Researcher: This site mixes exposed aromatic and aliphatic side chains with acidic ones, so a binder has to cover greasy surface without stranding charges away from water. The target is a DUF6984 family protein from Hymenobacter, possibly just one domain of it, and the binder is a nanobody.

The target sequence is MSRPLTAKEHFLVTLLLTGTAYADQLLPCLSEQRVTEMGDGSMGSVQFYPPSVNAERRFGDAVAEVWLKDEDGMSVLVTLLVDQHGQLHELDVWKVDFSPTVNLQIPSCN

The starting nanobody is EVQLVESGGGVVQPGGSLRLSCVASRIIFSLTHVAWYRQTPGNQRDWLATILSSGRTFYADSVKGRFTVSRDNAKNTVYLQMNSLRPEDTALYYCRDKLYNYWGQGTLVTVSS

Folding the sequences together gives this model.
Amino acid sequence: MSRPLTAKEHFLVTLLLTGTAYADQLLPCLSEQRVTEMGDGSMGSVQFYPPSVNAERRFGDAVAEVWLKDEDGMSVLVTLLVDQHGQLHELDVWKVDFSPTVNLQIPSCN
Amino acid sequence: EVQLVESGGGVVQPGGSLRLSCVASRIIFSLTHVAWYRQTPGNQRDWLATILSSGRTFYADSVKGRFTVSRDNAKNTVYLQMNSLRPEDTALYYCRDKLYNYWGQGTLVTVSS
Repeated sequence: MSRPLTAKEHFLVTLLLTGTAYADQLLPCLSEQRVTEMGDGSMGSVQFYPPSVNAERRFGDAVAEVWLKDEDGMSVLVTLLVDQHGQLHELDVWKVDFSPTVNLQIPSCN
Repeated sequence: EVQLVESGGGVVQPGGSLRLSCVASRIIFSLTHVAWYRQTPGNQRDWLATILSSGRTFYADSVKGRFTVSRDNAKNTVYLQMNSLRPEDTALYYCRDKLYNYWGQGTLVTVSS
């Protein structure tokens, strides 16, 4: 079942796109994006929908990444991926010990 | 359904070495980010090491310098090289992939004199 981005996901994708070559193309489209949750053990990865409509859709590039901390102090790497056509593909959330993400902390820094 | 299969466990003496392997049960399923864990009876599984699809690696402090995780993408295999083994490394060892996230049967490592 697909859904819109959550506020936190929207913020993360915006953060990762800002300053990249993809920003002008992809930032205006974020509010219309839908995702499906991946079976990654509740770490929080999502795949941009619809994957089945584009049968040839494949990984193209890793746009940007950021290291964050989860509430339990464990490091989390968040990576934004695009497909071979430069369209949003996946927001990859990887916690270093593969445990579920409790509350991913997004520092507000200048 | 895809399962990960651990192998390479056995009995070694203290100071010895073993290399564990992690493969997907079906060859069409490529490994992505793979992590190694171990478990002793009555305890939680402890994370040891992770290798990303990019080849970047991360280690728990308890094994840093002794264990090395590596991958061979041509063989769709991830390895855990364990050196300078100690009796406290005796455990059942598991691998897990970001997308294939069920626990397998594991491979037993016993370090004893």

Modeller: All structures and outcomes here are computed, not measured. Numbering runs sequentially along each chain, with no antibody scheme. Mutations are always in the nanobody, and each mutant is compared with the baseline, the best design so far.

Researcher: If a mutant with F58M in CDR2 and D97I and K98H in CDR3 were built, would it beat the starting design?

Modeller: Probably not; it is predicted to fall short. Binder F58 rests on the target's W67 and W94, while binder K98 forms salt bridges with the target's E90 and D92. The mutant has no reliable pose. A mostly neutral histidine would replace those bridges poorly, though the mutations can't be judged separately.

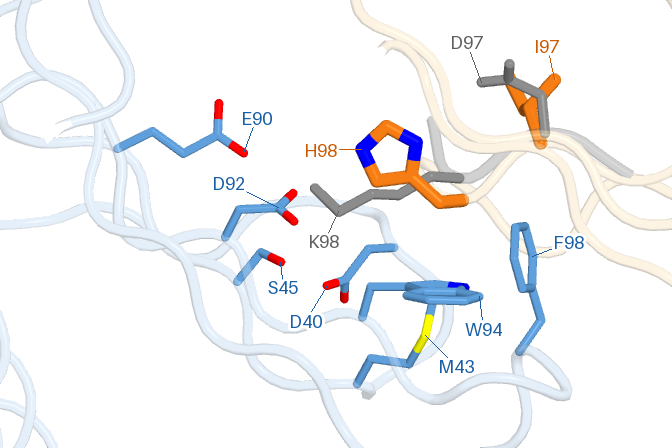
K98H and D97I laid onto the earlier pose near target D40, E90 and D92, with old side chains gray, new ones orange and target residues blue. Here and below, any dashes link polar atoms that lie close in one sampled model; the description keeps to bonds found in a majority of the models.

Researcher: Does the nanobody bind better with V34M in CDR1 and L52S in CDR2?

Modeller: Yes, far better in the prediction, and this becomes the baseline. Binder L52 only grazes the target's L77 and W94, whereas serine settles against W94. Binder M34 makes no lasting contact. The pose shifts, bringing binder I28 onto target F59 and binder R56 onto target W67, at the cost of a salt bridge to target E65. The smaller serine may allow closer seating, but methionine could contribute from within the fold.

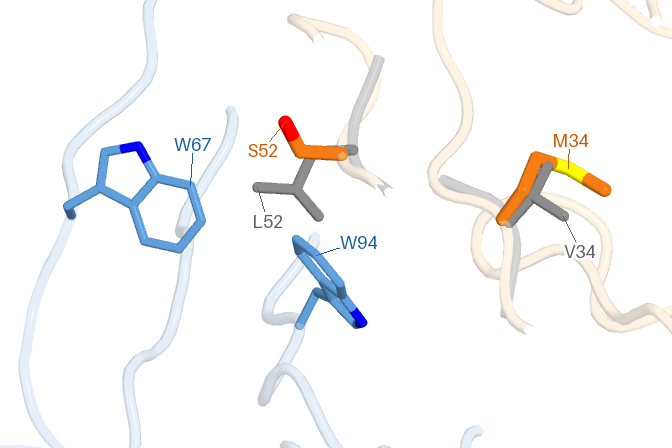
L52S and V34M near target W67 and W94, with the old binder laid onto the new pose.

Researcher: Do S52G and the CDR3 mutation R96S bring about stronger binding?

Modeller: No, predicted binding weakens. Glycine scarcely reaches the target's W94, although binder S96 still meets target F98. The pose moves, and binder I28 and L99 leave target F59. Removing the side chain at 52 may go too far, but R96S could also be responsible.

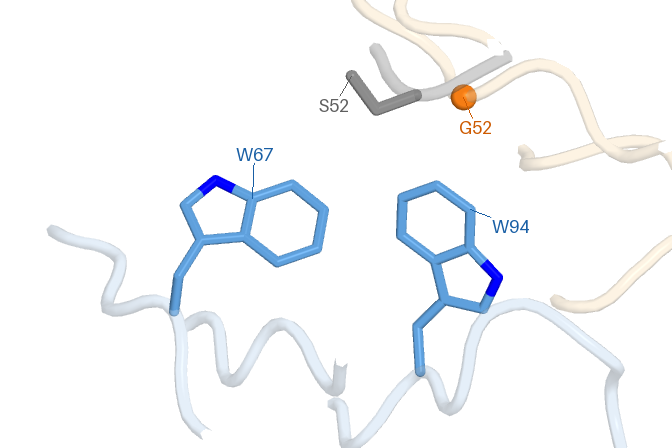
S52G beside target W67 and W94.

Researcher: Do S52L, R56F and L99Y leave binding unchanged?

Modeller: No, computed binding drops sharply, with no dependable pose. In the baseline, CDR3's L99 lies against the target's F59 and D92 and makes a backbone hydrogen bond to target R57. Tyrosine may crowd that spot, and restoring leucine at 52 may undo the earlier gain.

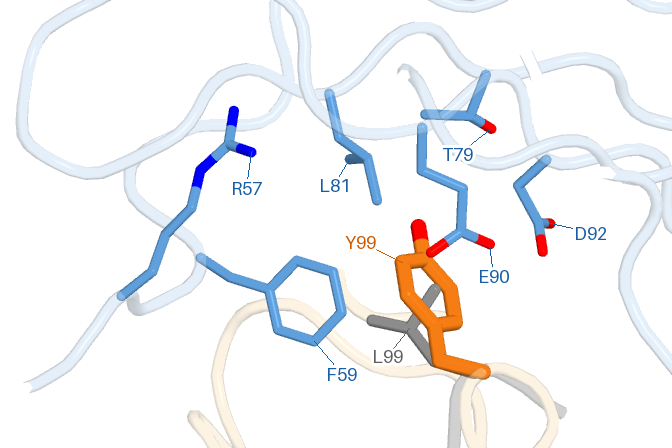
L99Y among target R57, F59, L81 and D92.

Researcher: A35G in CDR1, with L99S and Y100F in CDR3: keep or toss?

Modeller: Toss; modelled binding worsens. Binder A35 gives up its packing on target F98, and neither S99 nor F100 holds a steady contact where their predecessors covered target F59. The shifted pose gains a hydrogen bond from binder H33 to target T79, which apparently doesn't repay the lost nonpolar contact.

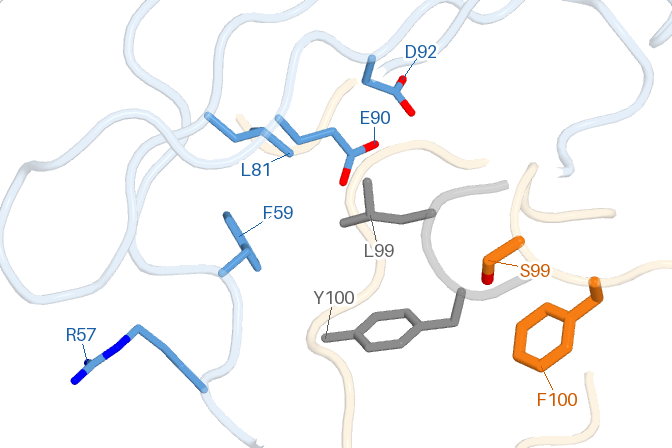
L99S and Y100F near target R57, F59 and L81.

Researcher: Would Y100R alone beat the baseline?

Modeller: Probably not; it is expected to fall far short. Arginine gains a salt bridge with the target's E90, but the tyrosine's packing on target F59 disappears, as does that of neighbouring binder L99. This single mutation suggests that covering F59 is worth more than an ion pair that must compete with water.

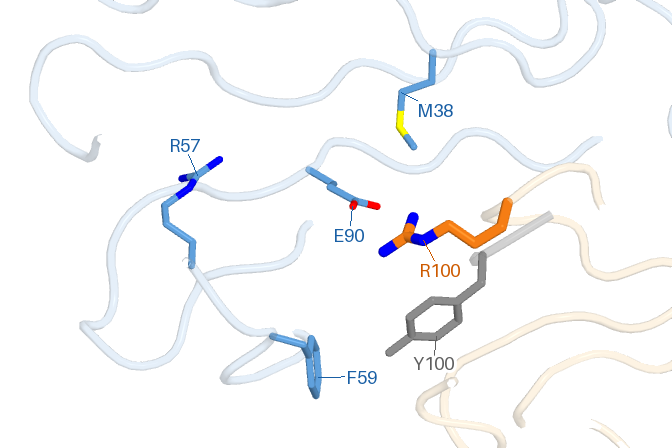
Y100R near target R57, F59 and E90.

Researcher: Is binding better with T50Y and S54D in CDR2, plus Y100F?

Modeller: No, it is predicted to be much worse, and the pose becomes uncertain. Binder T50 sits on target W94 and hydrogen-bonds to the backbone of target V96, an arrangement a bulky tyrosine may not fit. Binder S54 has no stable contact to lose, and F100 keeps a ring, but neither mutation is cleared.

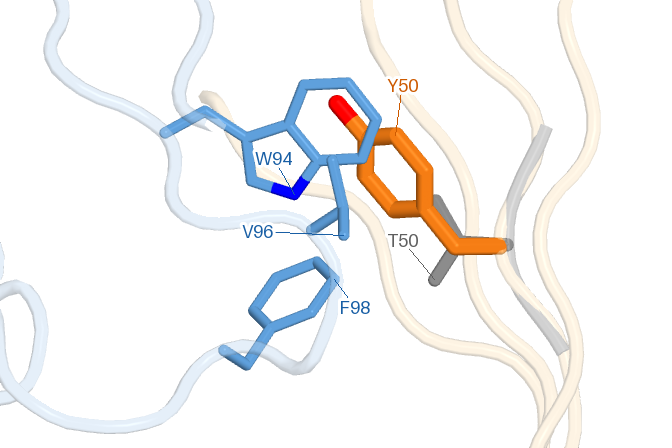
T50Y laid onto the earlier pose beside target W94, V96 and F98.

Researcher: Do I28M in CDR1, K98M and Y100W strengthen binding?

Modeller: No, it weakens greatly in the model, leaving no trustworthy pose. Binder K98 now bridges the target's D40 and D92, hydrogen-bonds to its S45 and V93 backbone, and lies along its W94. Methionine offers similar length without the charge or hydrogen-bond donors. The other mutations both alter residues touching target F59, so blame may be shared.

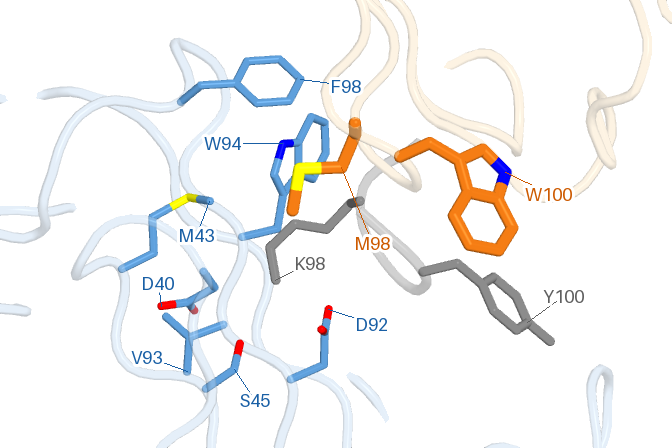
K98M and Y100W, with target D40, S45, D92 and W94.

Researcher: Is binding unchanged by S52L, R56L and K98R?

Modeller: No, predicted binding goes down. Binder L52 packs on the target's W67 and W94, but L56 only brushes W67, where arginine rested. Binder R98 keeps the bridge to target D92, loses the one to D40 and approaches the positive target R57. Either loop could account for the decline.

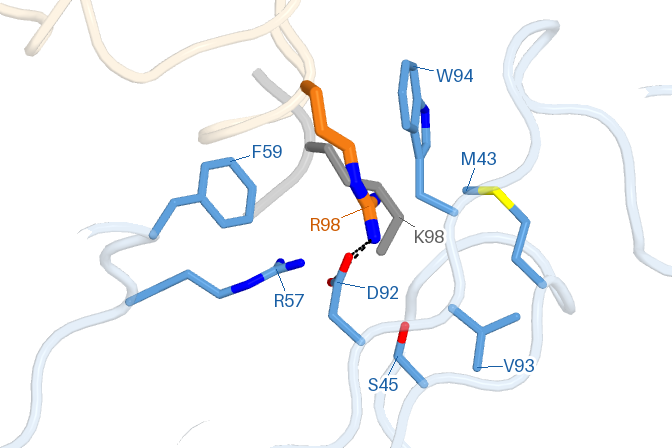
K98R near target R57, F59, D92 and W94.

Researcher: Keep or toss H33M in CDR1 with S54H?

Modeller: Toss; computed binding is far worse, and no convincing pose emerges. Binder H33 packs on target W94, and methionine would remove both its flat ring and its hydrogen-bonding nitrogens. Since binder S54 has no steady partner, H33M is the more obvious suspect, though unproven.

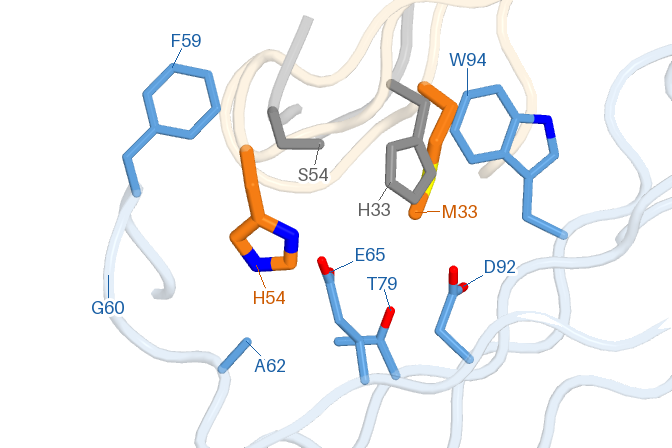
H33M and S54H near target E65, T79 and W94.

Researcher: Would a mutant carrying A35V, D97V and L99F outdo the baseline?

Modeller: Probably not; the prediction puts it far behind. The valines keep much the same contacts with target F98. Binder F99, however, moves to the target's M38 and D40, abandoning F59 and the hydrogen bond to R57. Binder I28 also leaves F59. Uncovering that ring again is a plausible cause.

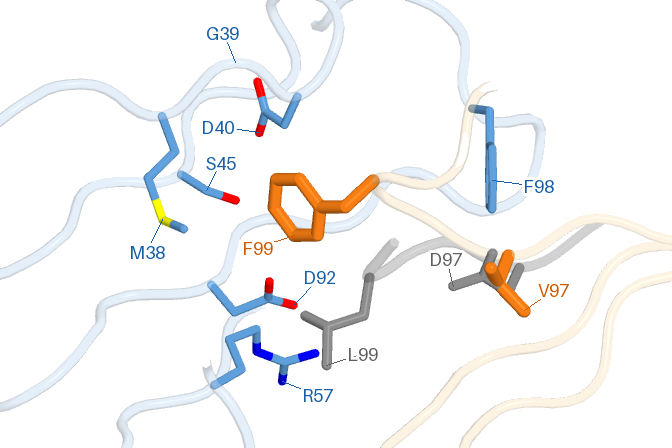
L99F and D97V near target M38, D40 and F98, with the old binder laid onto the new pose.

Researcher: Does the nanobody bind better with K98R alone?

Modeller: Yes, better as modelled, and it becomes the baseline. Arginine preserves the salt bridges to the target's D40 and D92, the hydrogen bond to S45 and the packing on W94 and F98. Its broad guanidinium may suit this acidic, aromatic spot, despite the nearby target R57 and binder I28 slipping off target F59. The contacts alone don't explain the gain, but the earlier decline with K98R now points toward S52L or R56L.

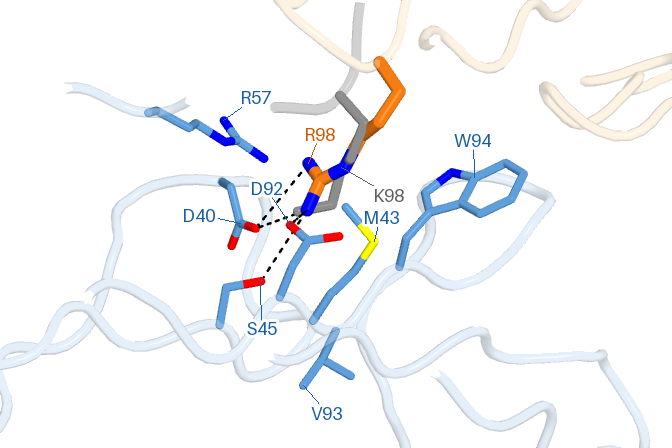
K98R among target D40, S45, R57, D92 and W94.

Researcher: Do T50V, R96L and R98Y produce stronger binding?

Modeller: No, it is expected to weaken. Binder V50 stays on target W94 but lacks the hydroxyl, and the hydrogen bond to target V96 goes. Binder L96 still meets target F98. In the shifted pose, binder Y98 hydrogen-bonds to target D92, probably a poor substitute for salt bridges.

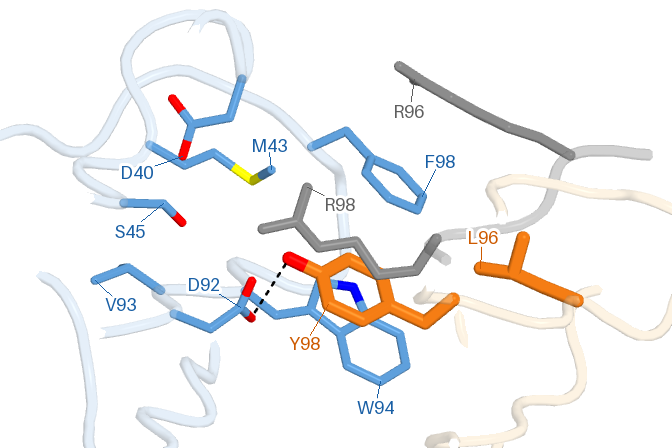
R98Y and R96L near target D40, D92, W94 and F98.

Researcher: Do H33Y and R98Y leave binding as it is?

Modeller: No, predicted binding falls steeply, and the nanobody can't be placed with confidence. Tyrosine again removes the charge facing the target's D40 and D92, while the larger ring at binder position 33 may fit badly against target W94.

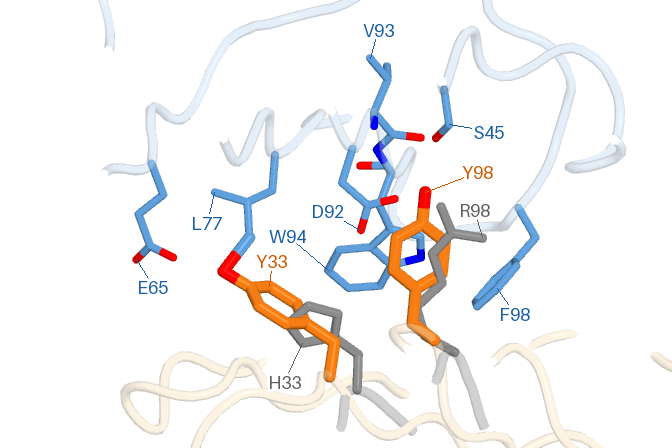
R98Y and H33Y near target L77, D92 and W94.

Researcher: R96V, R98M and N101W, all in CDR3: keep or toss?

Modeller: Toss; modelled binding worsens greatly, without a credible pose. Binder R96 packs on target F98 and binder N101 skims it, so hydrophobic replacements might seem suitable. But methionine at 98 can't pair with the target's acids, which may outweigh any added packing.

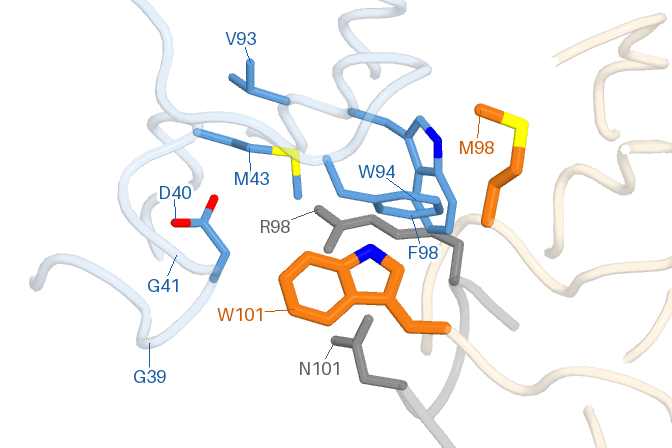
R98M and N101W near target D40, W94 and F98.

Researcher: Would L31M and A35S in CDR1, with R98P, beat the baseline?

Modeller: Probably not; they are predicted to leave it far weaker, with the pose unresolved. Binder L31 and A35 provide nonpolar contact with the target's F59 and F98, respectively. Serine adds polarity there, while proline removes the salt bridges and constrains CDR3's backbone. Any of these could matter.

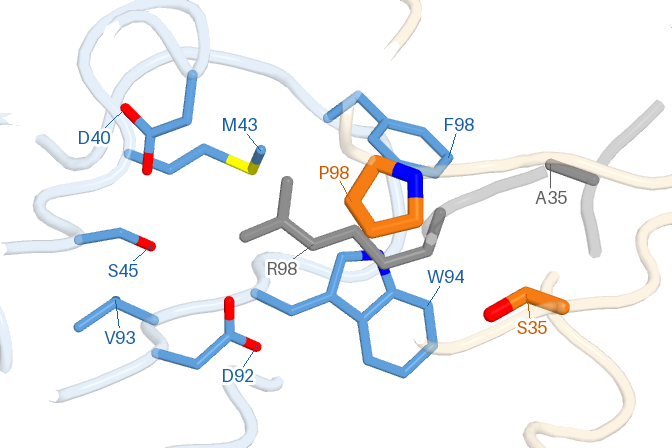
R98P and A35S near target D40, D92, W94 and F98.

Researcher: Does binding improve with R56Y, F58L and R96Y?

Modeller: Yes, computed binding is better, giving a new baseline. Binder Y56 and L58 both pack on target W67, though leucine gives up the phenylalanine's reach to target S75 and V96. Binder Y96 touches target W94 as well as F98. The pose shifts, letting binder H33 pack on target L77 and hydrogen-bond to T79. Tyrosines may suit these aromatic surfaces better than arginines, but no mutation earns the credit alone.

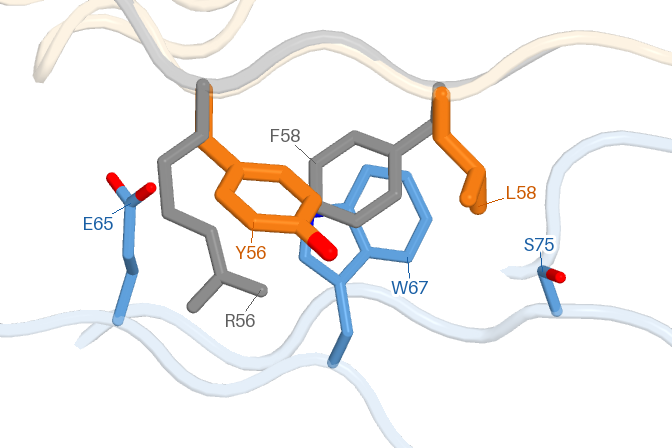
F58L and R56Y near target E65, W67 and S75, with the old binder laid onto the new pose.

Researcher: Do R98Y and L99Y bring stronger binding?

Modeller: No, predicted binding weakens greatly. Binder Y98 still packs on the target's D92 and W94, and Y99 on its F59 and L81. What disappears is the salt bridge to D92, along with binder L31's contact with target D61. The lost charge is the likeliest explanation, although L99Y may contribute.

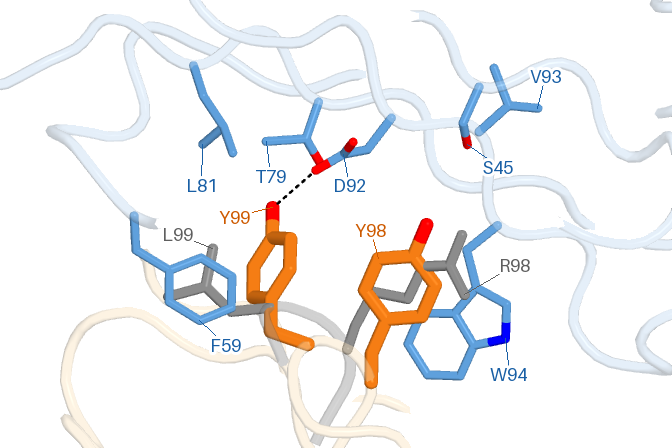
R98Y and L99Y near target F59, L81, D92 and W94.

Researcher: Which design is best overall?

Modeller: The one carrying V34M, L52S, R56Y, F58L, R96Y and K98R. It has a confidently modelled interface and is predicted to bind far better than the start.

Its sequence is EVQLVESGGGVVQPGGSLRLSCVASRIIFSLTHMAWYRQTPGNQRDWLATISSSGYTLYADSVKGRFTVSRDNAKNTVYLQMNSLRPEDTALYYCYDRLYNYWGQGTLVTVSS

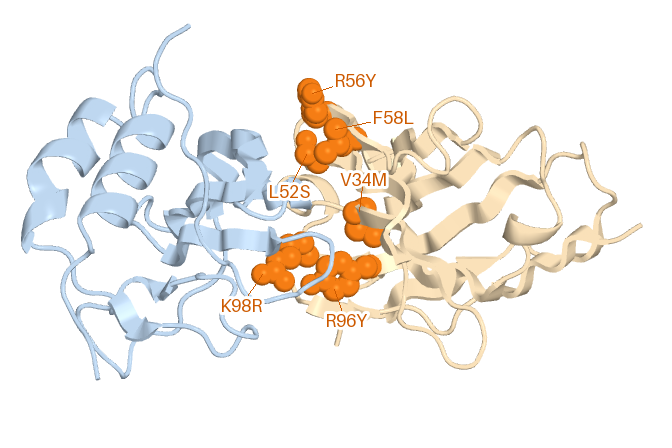
The whole final complex, with the target pale blue, the binder pale orange and side chains that differ from the start as orange spheres.

Researcher: What does this target want from a binder?

Modeller: The predictions favor covering its exposed aromatics while pairing its D92 with a positive charge. Target W94 is central, surrounded by binder H33, A35, Y37, T50, Y96 and R98. Binder Y56 and L58 cover target W67, and binder L31, L99 and Y100 cover target F59. The framework helps too, with binder Y37 and W47 on target V96 and binder W103 on target F98.

At binder position 98 they favor a long cation, arginine over lysine. In CDR2 they favor small hydroxyl side chains: T50 packs on the target's tryptophans, while S52 and S54 end up hydrogen-bonding to target E65.

They disfavor trading binder Y100's packing for a salt bridge. More tentatively, since these mutations come in groups, avoid neutralizing binder position 98, replacing H33 or L99, or adding bulk at 50 and 52.